The target is a bacterial cyclic pyranopterin monophosphate synthase, with the sequence: MKKNLSHINETGKAEMVDVGSKPDQYRQATASGIIRLSPETIQLIVRNQIKKGDVLTVAEIAGIQAAKQTPNLIPLCHTLLLNKVKIETSIIKSGVEVTSIVKSQGKTGVEMEALMGVSVALLTVYDMCKSVDKNMVIGQVKLVEKTKKDI

The starting design is a 73-residue minibinder, with the sequence: GVEEFERAGEELARRPATLEESQRARREFFDRYLAAASAAGDDEEELEALTRAQRKVQRHHRANVERILREQQ

This is the structural model for those sequences.
């Protein structure tokens, strides 16, 4: 079996934490964030009139893909088998809210996957709307909840 | 009311055959959703129910998009 971990030597170089002796657990994380949009941009989104396509659907798919790619993008994250990645968008008065739920059975938590999914979904909304909205603001990206449970 | 929006989610769950049909059904839902959300004002219980309905519709629409695109491969 090939080791998937790196470690910091006594010189303090970056290293992944060695988690091989920990028991597997059910792990879950929830994250959220918001992109502020003009009312006019919200109307274009809901009526499917943004030129690049179906904003909410593309953002949700992009977030799911990004959560799965997290160890490739965040250097010290462990590679995890994700049991569920749920990315949901909601129209709110001030724009679009994105929430994520990520579940795994493993030795480390999934908070980075949850945050990555939300973040990339919000960036996707931004990219798709930037030609029609000049004042977009991504914010409030946060971890909402993290849990672990014995198998 | 909220029951009408829950039926829209069920219509999308019946798996429209084309992307255009799914997009049209979702657009019709969102037009009605925006009006209902505005009429709800500050009623938190009503707004929360409308948010649940919105998420259900979007979930089904995304599932339709993924299914239809997979079937075209």
């Amino acid at each position: 079996m090939k080791k998937n971990l790196s470690h910091i030597n006594e010189t303090g170089k970056a290293e992944m934490v060695d988690v091989g002796s920990k028991p597997d657990q059910y792990r879950q994380a929830t994250a959220s964030g918001i992109i502020r949009l003009s009312p006019e941009t919200i109307q274009l989104i809901v009526r499917n009139q943004i030129k690049k396509g179906d904003v909410l659907t593309v953002a949700e798919i992009a977030g799911i893909q990004a959560a799965k790619q997290t160890p490739n993008l965040i250097p010290l994250c462990h590679t995890l088998l994700l049991n569920k990645v749920k990315i949901e968008t909601s129209i709110i008065k001030s724009g679009v809210e994105v929430t994520s739920i990520v579940k795994s059975q493993g030795k480390t938590g999934v908070e980075m996957e949850a945050l990555m999914g939300v973040s990339v979904a919000l960036l996707t909304v931004y990219d798709m709307c930037k030609s029609v909205d000049k004042n977009m603001v991504i914010g409030q990206v946060k971890l909402v909840e993290k849990t672990k449970k014995d198998i | 009311g909220v029951e009408e929006f829950e039926r829209a989610g069920e219509e999308l769950a019946r798996r429209p055959a084309t992307l255009e049909e799914s997009q049209r059904a979702r657009r019709e839902f969102f037009d009605r959703y925006l009006a209902a959300a505005s009429a709800a004002g500050d009623d938190e219980e009503e707004l929360e129910a409308l948010t649940r309905a919105q998420r259900k519709v979007q979930r089904h629409h995304r599932a339709n998009v993924e299914r239809i695109l997979r079937e075209q491969q």

The site spans helices and strands of the target. Its helices contribute Q43, V46, R47, L56, T57 and E60, with N48 and D54 in nearby loops. A target strand running from I87 to I91 offers both side chains and backbone groups, and leads into a loop carrying I92 and K93. All structures and binding effects described here are computed, and none has been measured in an experiment.

The binder meets this surface with its second and third helices. In the starting design, helix 2 sets F30, Y33 and L34 against a hydrophobic patch formed by target V46, L56 and I91, while binder R26 and D31 pair with target D54 and R47, respectively. Helix 3 presents a mostly polar face of Q54, R55, Q58, R59, H61, R62 and V65. Each design is made from the running best and compared with it, beginning with this sequence.

In the L34E variant, predicted recognition of the target is far better. The leucine on helix 2 rests against target V46, whereas the glutamate hydrogen-bonds to target Q43. Elsewhere, binder F30 loses contact with target L56, and binder Y33 loses its hydrogen bond to the backbone of target I91. A polar partner for Q43 may suit this edge of the patch, although the contacts alone hardly explain so large a gain. L34E is carried forward.

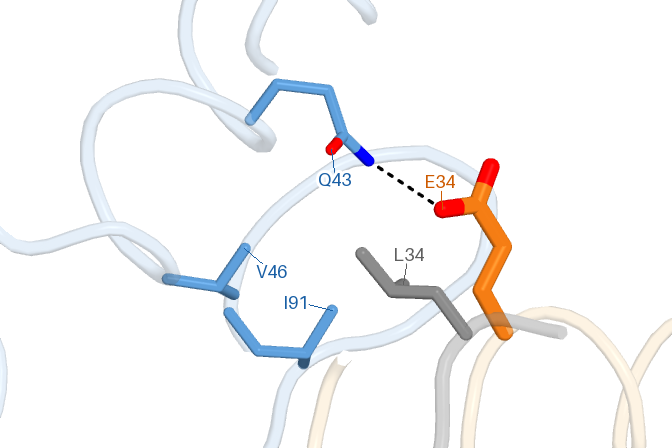
L34E with target Q43, V46 and I91, showing the old side chain in gray, the new one in orange and target residues in blue. Here and below, any dashes link polar atoms that lie close in one sampled model; a bond that most other predictions lack is treated as absent in the text.

Taken alone, the R55L variant is predicted to bind the target far less tightly than the running best. R55, on helix 3, hydrogen-bonds to target S90 and forms a salt bridge with target E97. Leucine can do neither, which may be why the variant has no reliable placement on the target. The binder keeps R55.

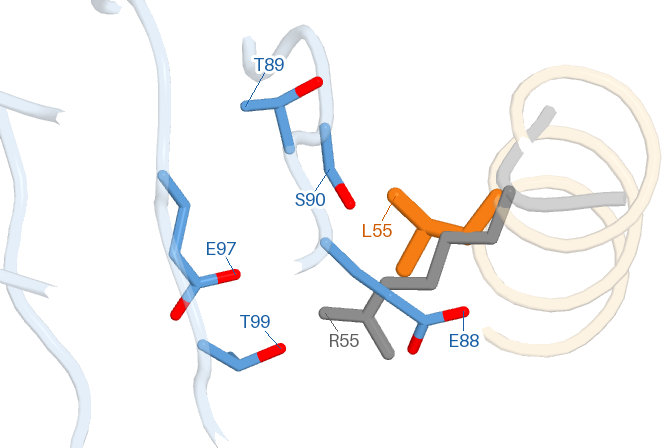
R55L, overlaid on the earlier design's pose, with target E88, T89, S90, E97 and T99.

Q54S is expected to strongly disfavor complex formation. This helix 3 glutamine lies against target S90 and I91 and hydrogen-bonds to the I91 backbone. Serine is also polar but is probably too short to reach the strand, and no clear binding mode emerges for the design. Q54 stays.

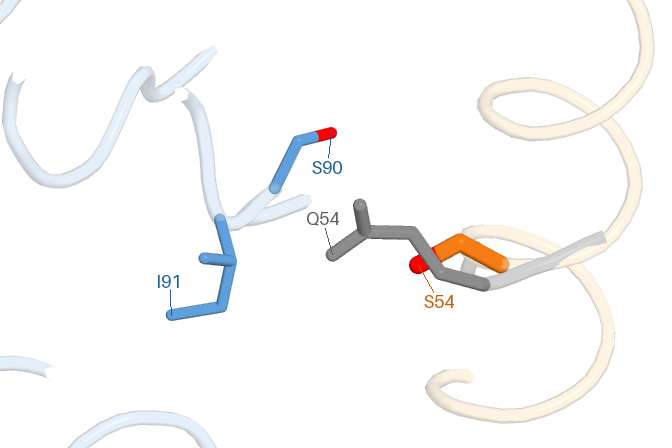
Q54S, overlaid on the earlier design's pose, beside target S90 and I91.

H61N is expected to weaken the complex with the target considerably. The histidine, further along helix 3, hydrogen-bonds to target D54. Asparagine can donate a hydrogen bond too, but its shorter reach and different geometry may keep it from that carboxylate. The modelled complex is too uncertain to confirm this, and the mutation is dropped.

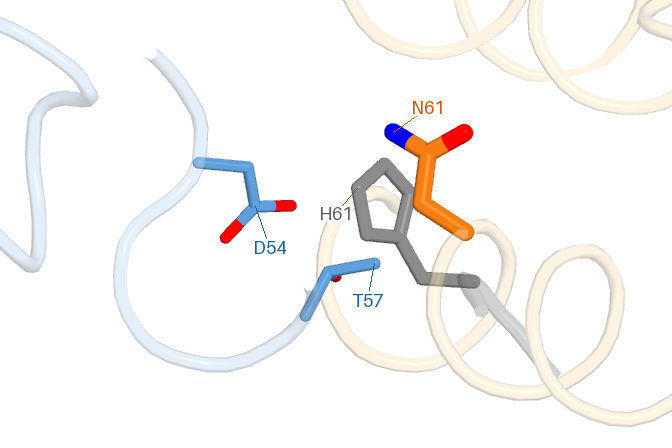
H61N with target D54 and T57.

After R62M, the computed affinity for the target is much lower. The helix 3 arginine lies along target T57, E60 and I61, forms a salt bridge with E60 and hydrogen-bonds to the backbone of target I87. Methionine still touches T57 and E60 but gives up I61 and both polar interactions. Binder F30 regains target L56, apparently without making up the difference. The charged tip of the arginine seems to matter, and R62 is retained.

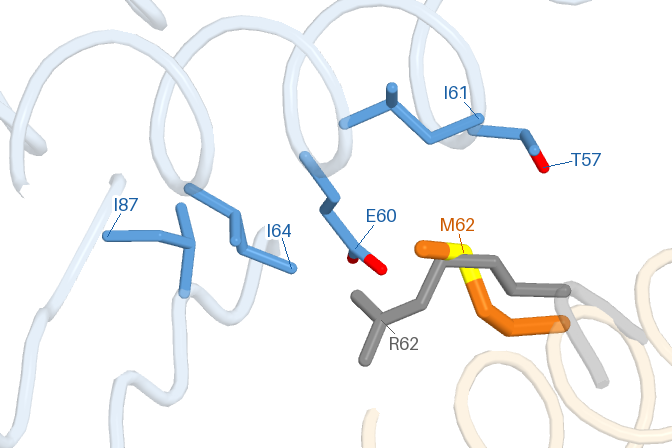
R62M among target T57, E60, I61, I64 and I87.

In the E34D variant, modelled recognition of the target is far poorer. Binder E34 hydrogen-bonds to target Q43, while the aspartate design cannot be placed with confidence. The charge is the same and the side chain is one methylene shorter, so an acid here seems to need glutamate's reach. The running best keeps E34.

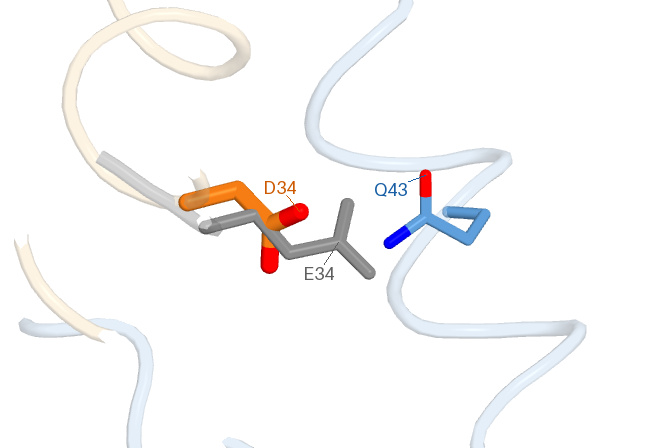
E34D, overlaid on the earlier design's pose, next to target Q43.

On its own, Q58I is predicted to make the binder hold the target much less tightly than the running best does. Q58 sits midway along helix 3, where it contacts target L56 and E60 and hydrogen-bonds to target T57 and E60. Isoleucine branches close to the backbone and has no polar group, plausibly a poor match for those partners. Its own contacts are unresolved, and it is not kept.

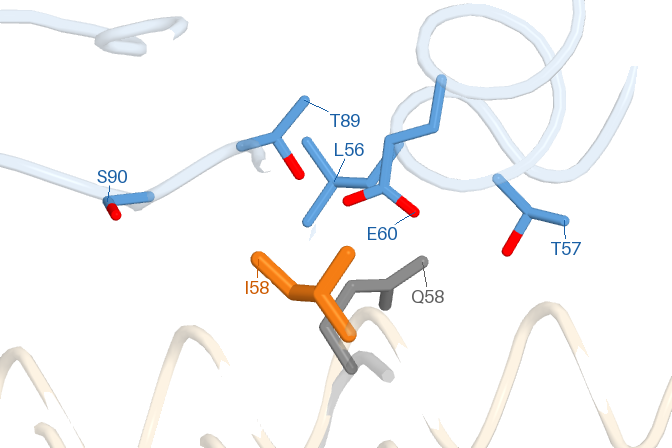
Q58I, overlaid on the earlier design's pose, with target L56, T57, E60, T89 and S90.

R27V is predicted to favor complex formation. Both the old arginine and the new valine on helix 2 lean against target R47, so no new contact accounts for the gain. A likely reason is that valine preserves the packing without holding a second positive charge beside the target's arginine. The running best now carries R27V and L34E.

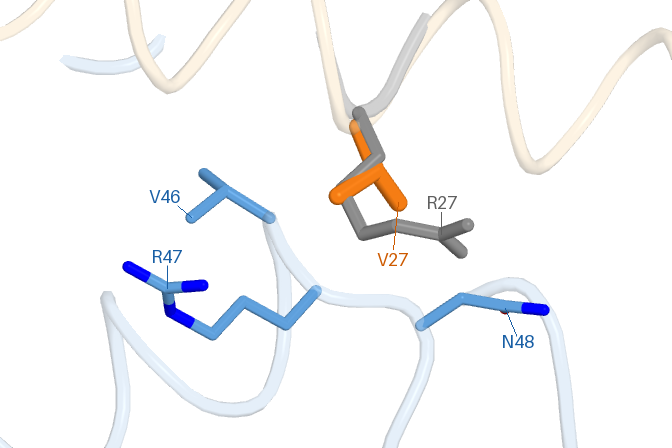
R27V with target V46, R47 and N48.

R55V is expected to weaken the complex greatly. The arginine's hydrogen bond to target S90 and salt bridge to target E97 are beyond a small nonpolar side chain, and the design finds no convincing position on the target. Together with R55L, this suggests that the polar face of the target's strands calls for a long, polar partner. R55 remains.

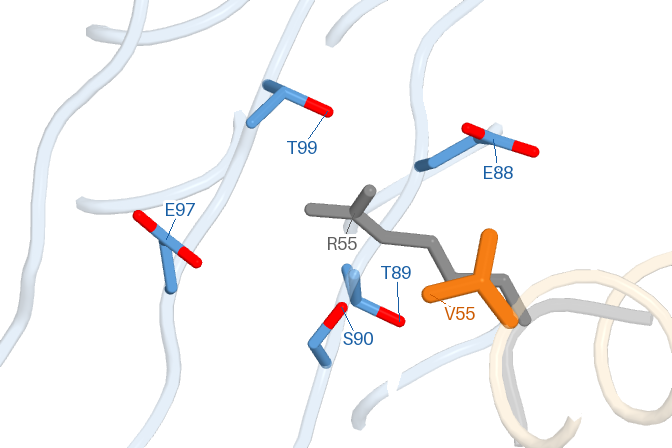
R55V, overlaid on the earlier design's pose, facing target E88, T89, S90, E97 and T99.

After Q58L, the predicted affinity is far lower. Leucine is close to glutamine in size but cannot supply its hydrogen bonds to target T57 and E60, and the bound arrangement becomes uncertain. Since leucine branches further out than isoleucine and also fares badly, the missing amide is a likelier cause than branching. The mutation is set aside.

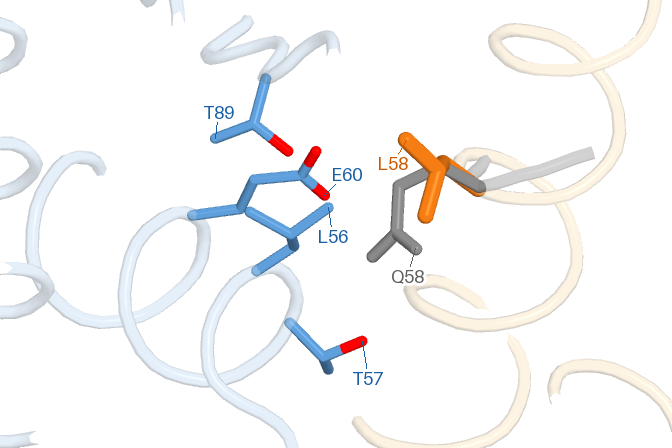
Q58L with target L56, T57, E60 and T89.

In the variant combining R59W and V65N, computed recognition of the target is much poorer. On helix 3, R59 forms a salt bridge with target E88, though it also sits near the like charge of target K86, and V65 rests on target T57. Tryptophan removes the charge and adds bulk, while asparagine makes a nonpolar contact residue polar. No dependable structure results, and the loss cannot be assigned to either mutation. Neither is kept.

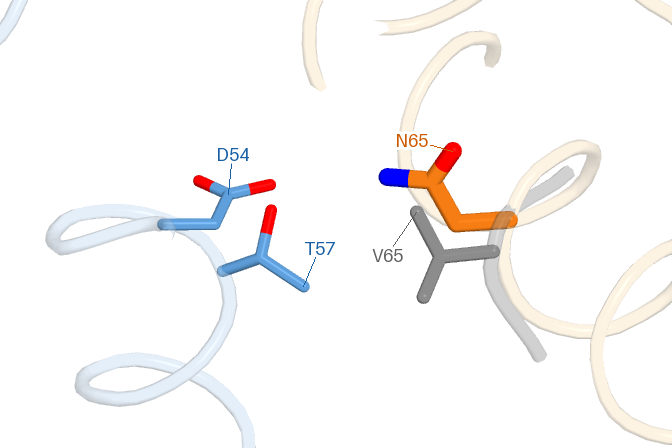
V65N, overlaid on the earlier design's pose, near target D54 and T57.

Taken alone, the Q54L variant is expected to bind far less tightly than the running best. Leucine could in principle cover target S90 and I91 as glutamine does, but its side chain cannot hydrogen-bond to the I91 backbone, and the design has no well-defined fit. Read alongside Q54S, this points to a need for both length and a polar end. Q54 is retained.

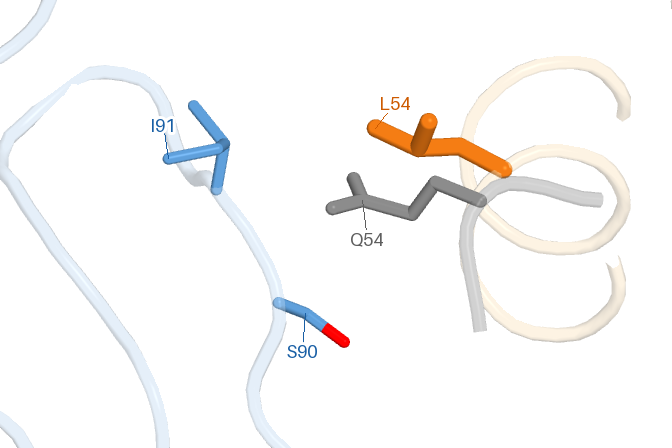
Q54L beside target S90 and I91.

D31E is predicted to leave complex formation essentially unaffected. The aspartate on helix 2 forms a salt bridge with target R47, whereas the longer glutamate makes no lasting contact with the target. That bridge may contribute little, or a nearby negative charge may serve about as well without a fixed pairing. The running best keeps D31.

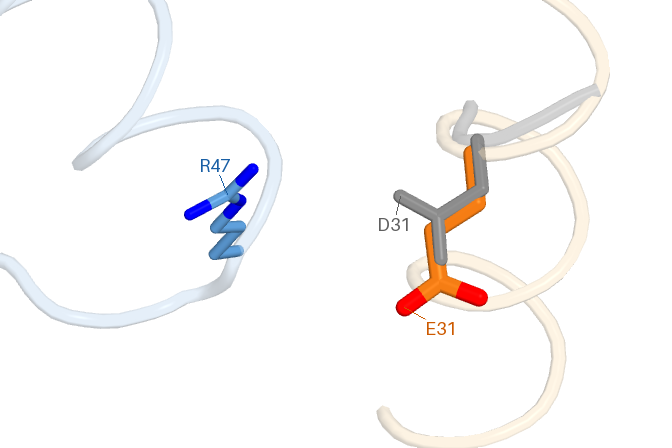
D31E with target R47.

Together, T51D and V65T are expected to weaken the complex severely. Both lie on helix 3, where T51 only grazes target S90 and V65 sits against target T57. Aspartate adds a negative charge near strands that already carry acids, and threonine swaps one of valine's methyl groups for a hydroxyl. Either could be costly, but their effects are not separated and the new contacts are unclear. Both are dropped.

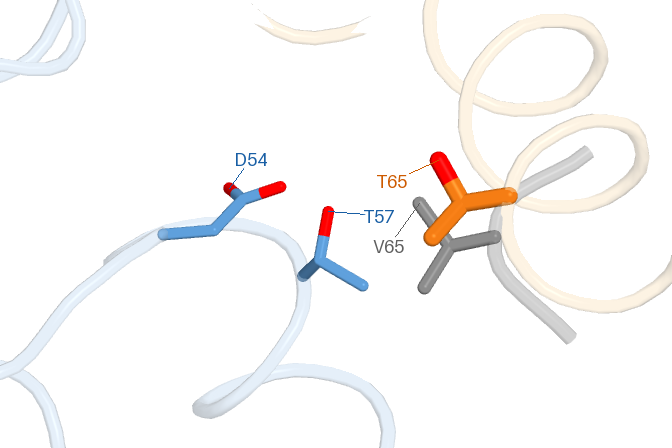
V65T, overlaid on the earlier design's pose, with target D54 and T57.

After Q54E and R62V, the modelled affinity for the target is much lower. Binder Q54 and R62 hydrogen-bond to the target backbone at I91 and I87, respectively, and R62 also pairs with target E60. Glutamate lacks the amide's hydrogen-bond donor, and valine has neither arginine's reach nor its charge. The pair also makes helix 3 more negative opposite an acidic surface. The design cannot be reliably positioned, each mutation's share is unknown, and neither is carried forward.

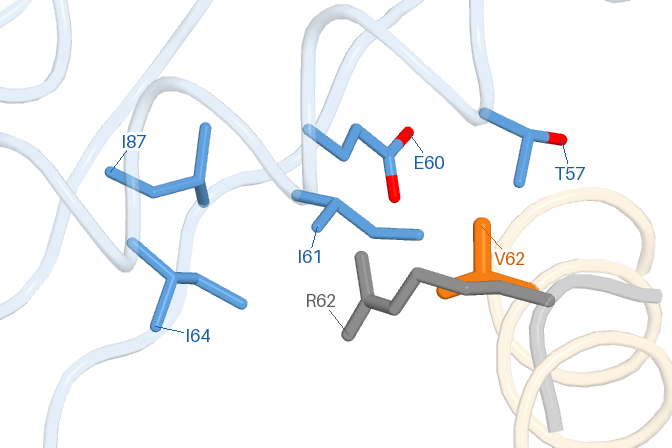
R62V among target T57, E60, I61, I64 and I87.

In the F30D and Q58F variant, predicted recognition is far poorer. Binder F30 covers target V46, L56 and I91, and binder Q58 hydrogen-bonds to target T57 and E60. The mutations offer a charge to the hydrophobic patch and an aromatic ring to the polar one. Both look mismatched, though this design, which yields no trustworthy complex, cannot tell them apart. F30 and Q58 stay.

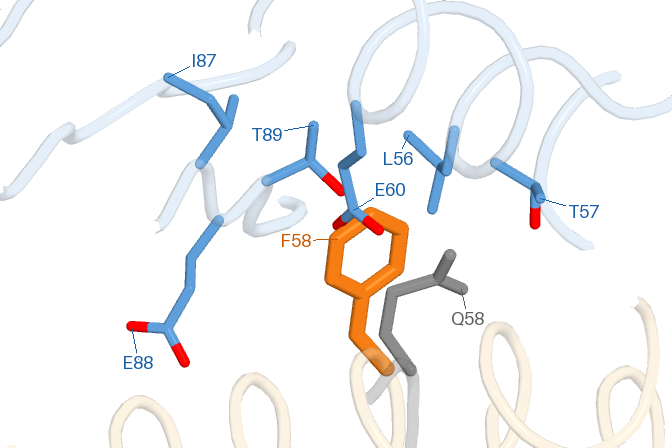
Q58F, overlaid on the earlier design's pose, with target L56, T57, E60, I87, E88 and T89.

By itself, the Q23T variant is predicted to bind about as tightly as the running best. Q23, on helix 2, both touches target N48 and hydrogen-bonds to it. Threonine keeps the touch and loses the bond, suggesting that this particular hydrogen bond adds little. The running best is unchanged.

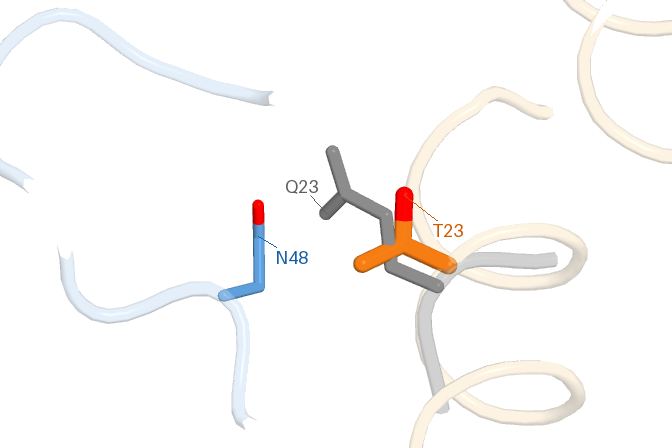
Q23T next to target N48.

Q58M is expected to disfavor complex formation heavily. Methionine is unbranched and flexible like glutamine, yet it is a poor substitute in hydrogen bonds to target T57 and E60, and the binder's placement is again in doubt. With isoleucine and leucine also faring badly, the simplest reading is that position 58 depends on its polar amide. Q58 is kept.

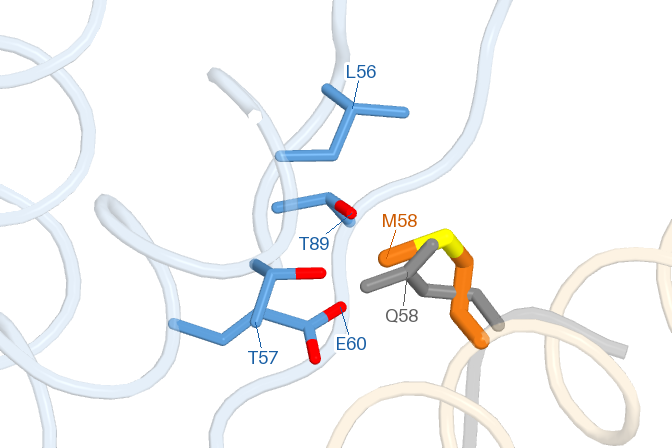
Q58M with target L56, T57, E60 and T89.

E34L and A37L together are expected to strengthen the complex with the target. On helix 2, position 34 returns to leucine, trading its hydrogen bond to target Q43 for glancing contacts with target I42, Q43, V46 and I91. Binder A37 has no consistent partner, whereas L37 reaches target I92 and K93. Binder Y33 now lies against target I91 and hydrogen-bonds to its backbone, and the backbone of binder G41, in a loop, hydrogen-bonds to target K93. Meanwhile, binder R55 loses its salt bridge to target E97, and binder R59 is no longer close to target K86. Extending the interface onto the target loop may explain the gain, but A37L is not tested alone, so the credit belongs to the pair. Both are carried forward.

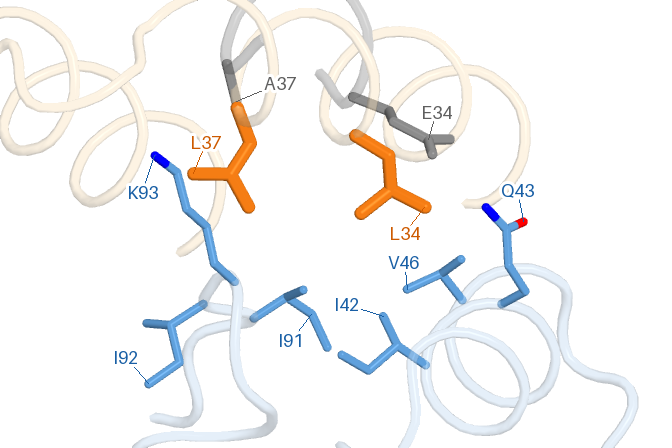
E34L and A37L with target I42, Q43, V46, I91, I92 and K93.

This design is the best overall. It differs from the start by R27V and A37L, has a confidently modelled interface and is predicted to bind far better than the starting design. Its sequence is: GVEEFERAGEELARRPATLEESQRARVEFFDRYLAALSAAGDDEEELEALTRAQRKVQRHHRANVERILREQQ

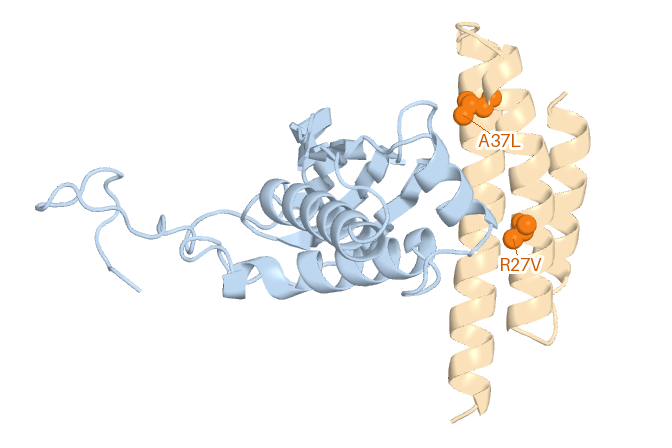
The whole final complex, with the target in pale blue, the binder in pale orange and the side chains that differ from the start as orange spheres.

For this target, the predictions favor a binder with well-matched polar side chains on helix 3. They prefer glutamine at 54 for the backbone of target I91, glutamine at 58 for target T57 and E60, and histidine at 61 for target D54. They also prefer arginine at 62 for target E60 and the I87 backbone, and arginine at 55, which in the best design engages target E88, S90 and T99. Shorter or nonpolar replacements at these positions are best avoided, since every one tried carries a large predicted cost. Binder T51, R59 and V65 are reasonable to keep, though they are changed only in paired mutations.

On helix 2, the predictions favor a largely hydrophobic face: F30 and Y33 on the patch around target I91, and a small neutral residue such as valine at 27 in place of a positive charge beside target R47. At binder position 34, glutamate is favored over leucine and aspartate when 37 is alanine, but leucines at both 34 and 37, with the latter reaching target I92 and K93, do better still. Binder positions 23 and 31 appear more forgiving, each giving up a polar contact with little predicted effect on binding.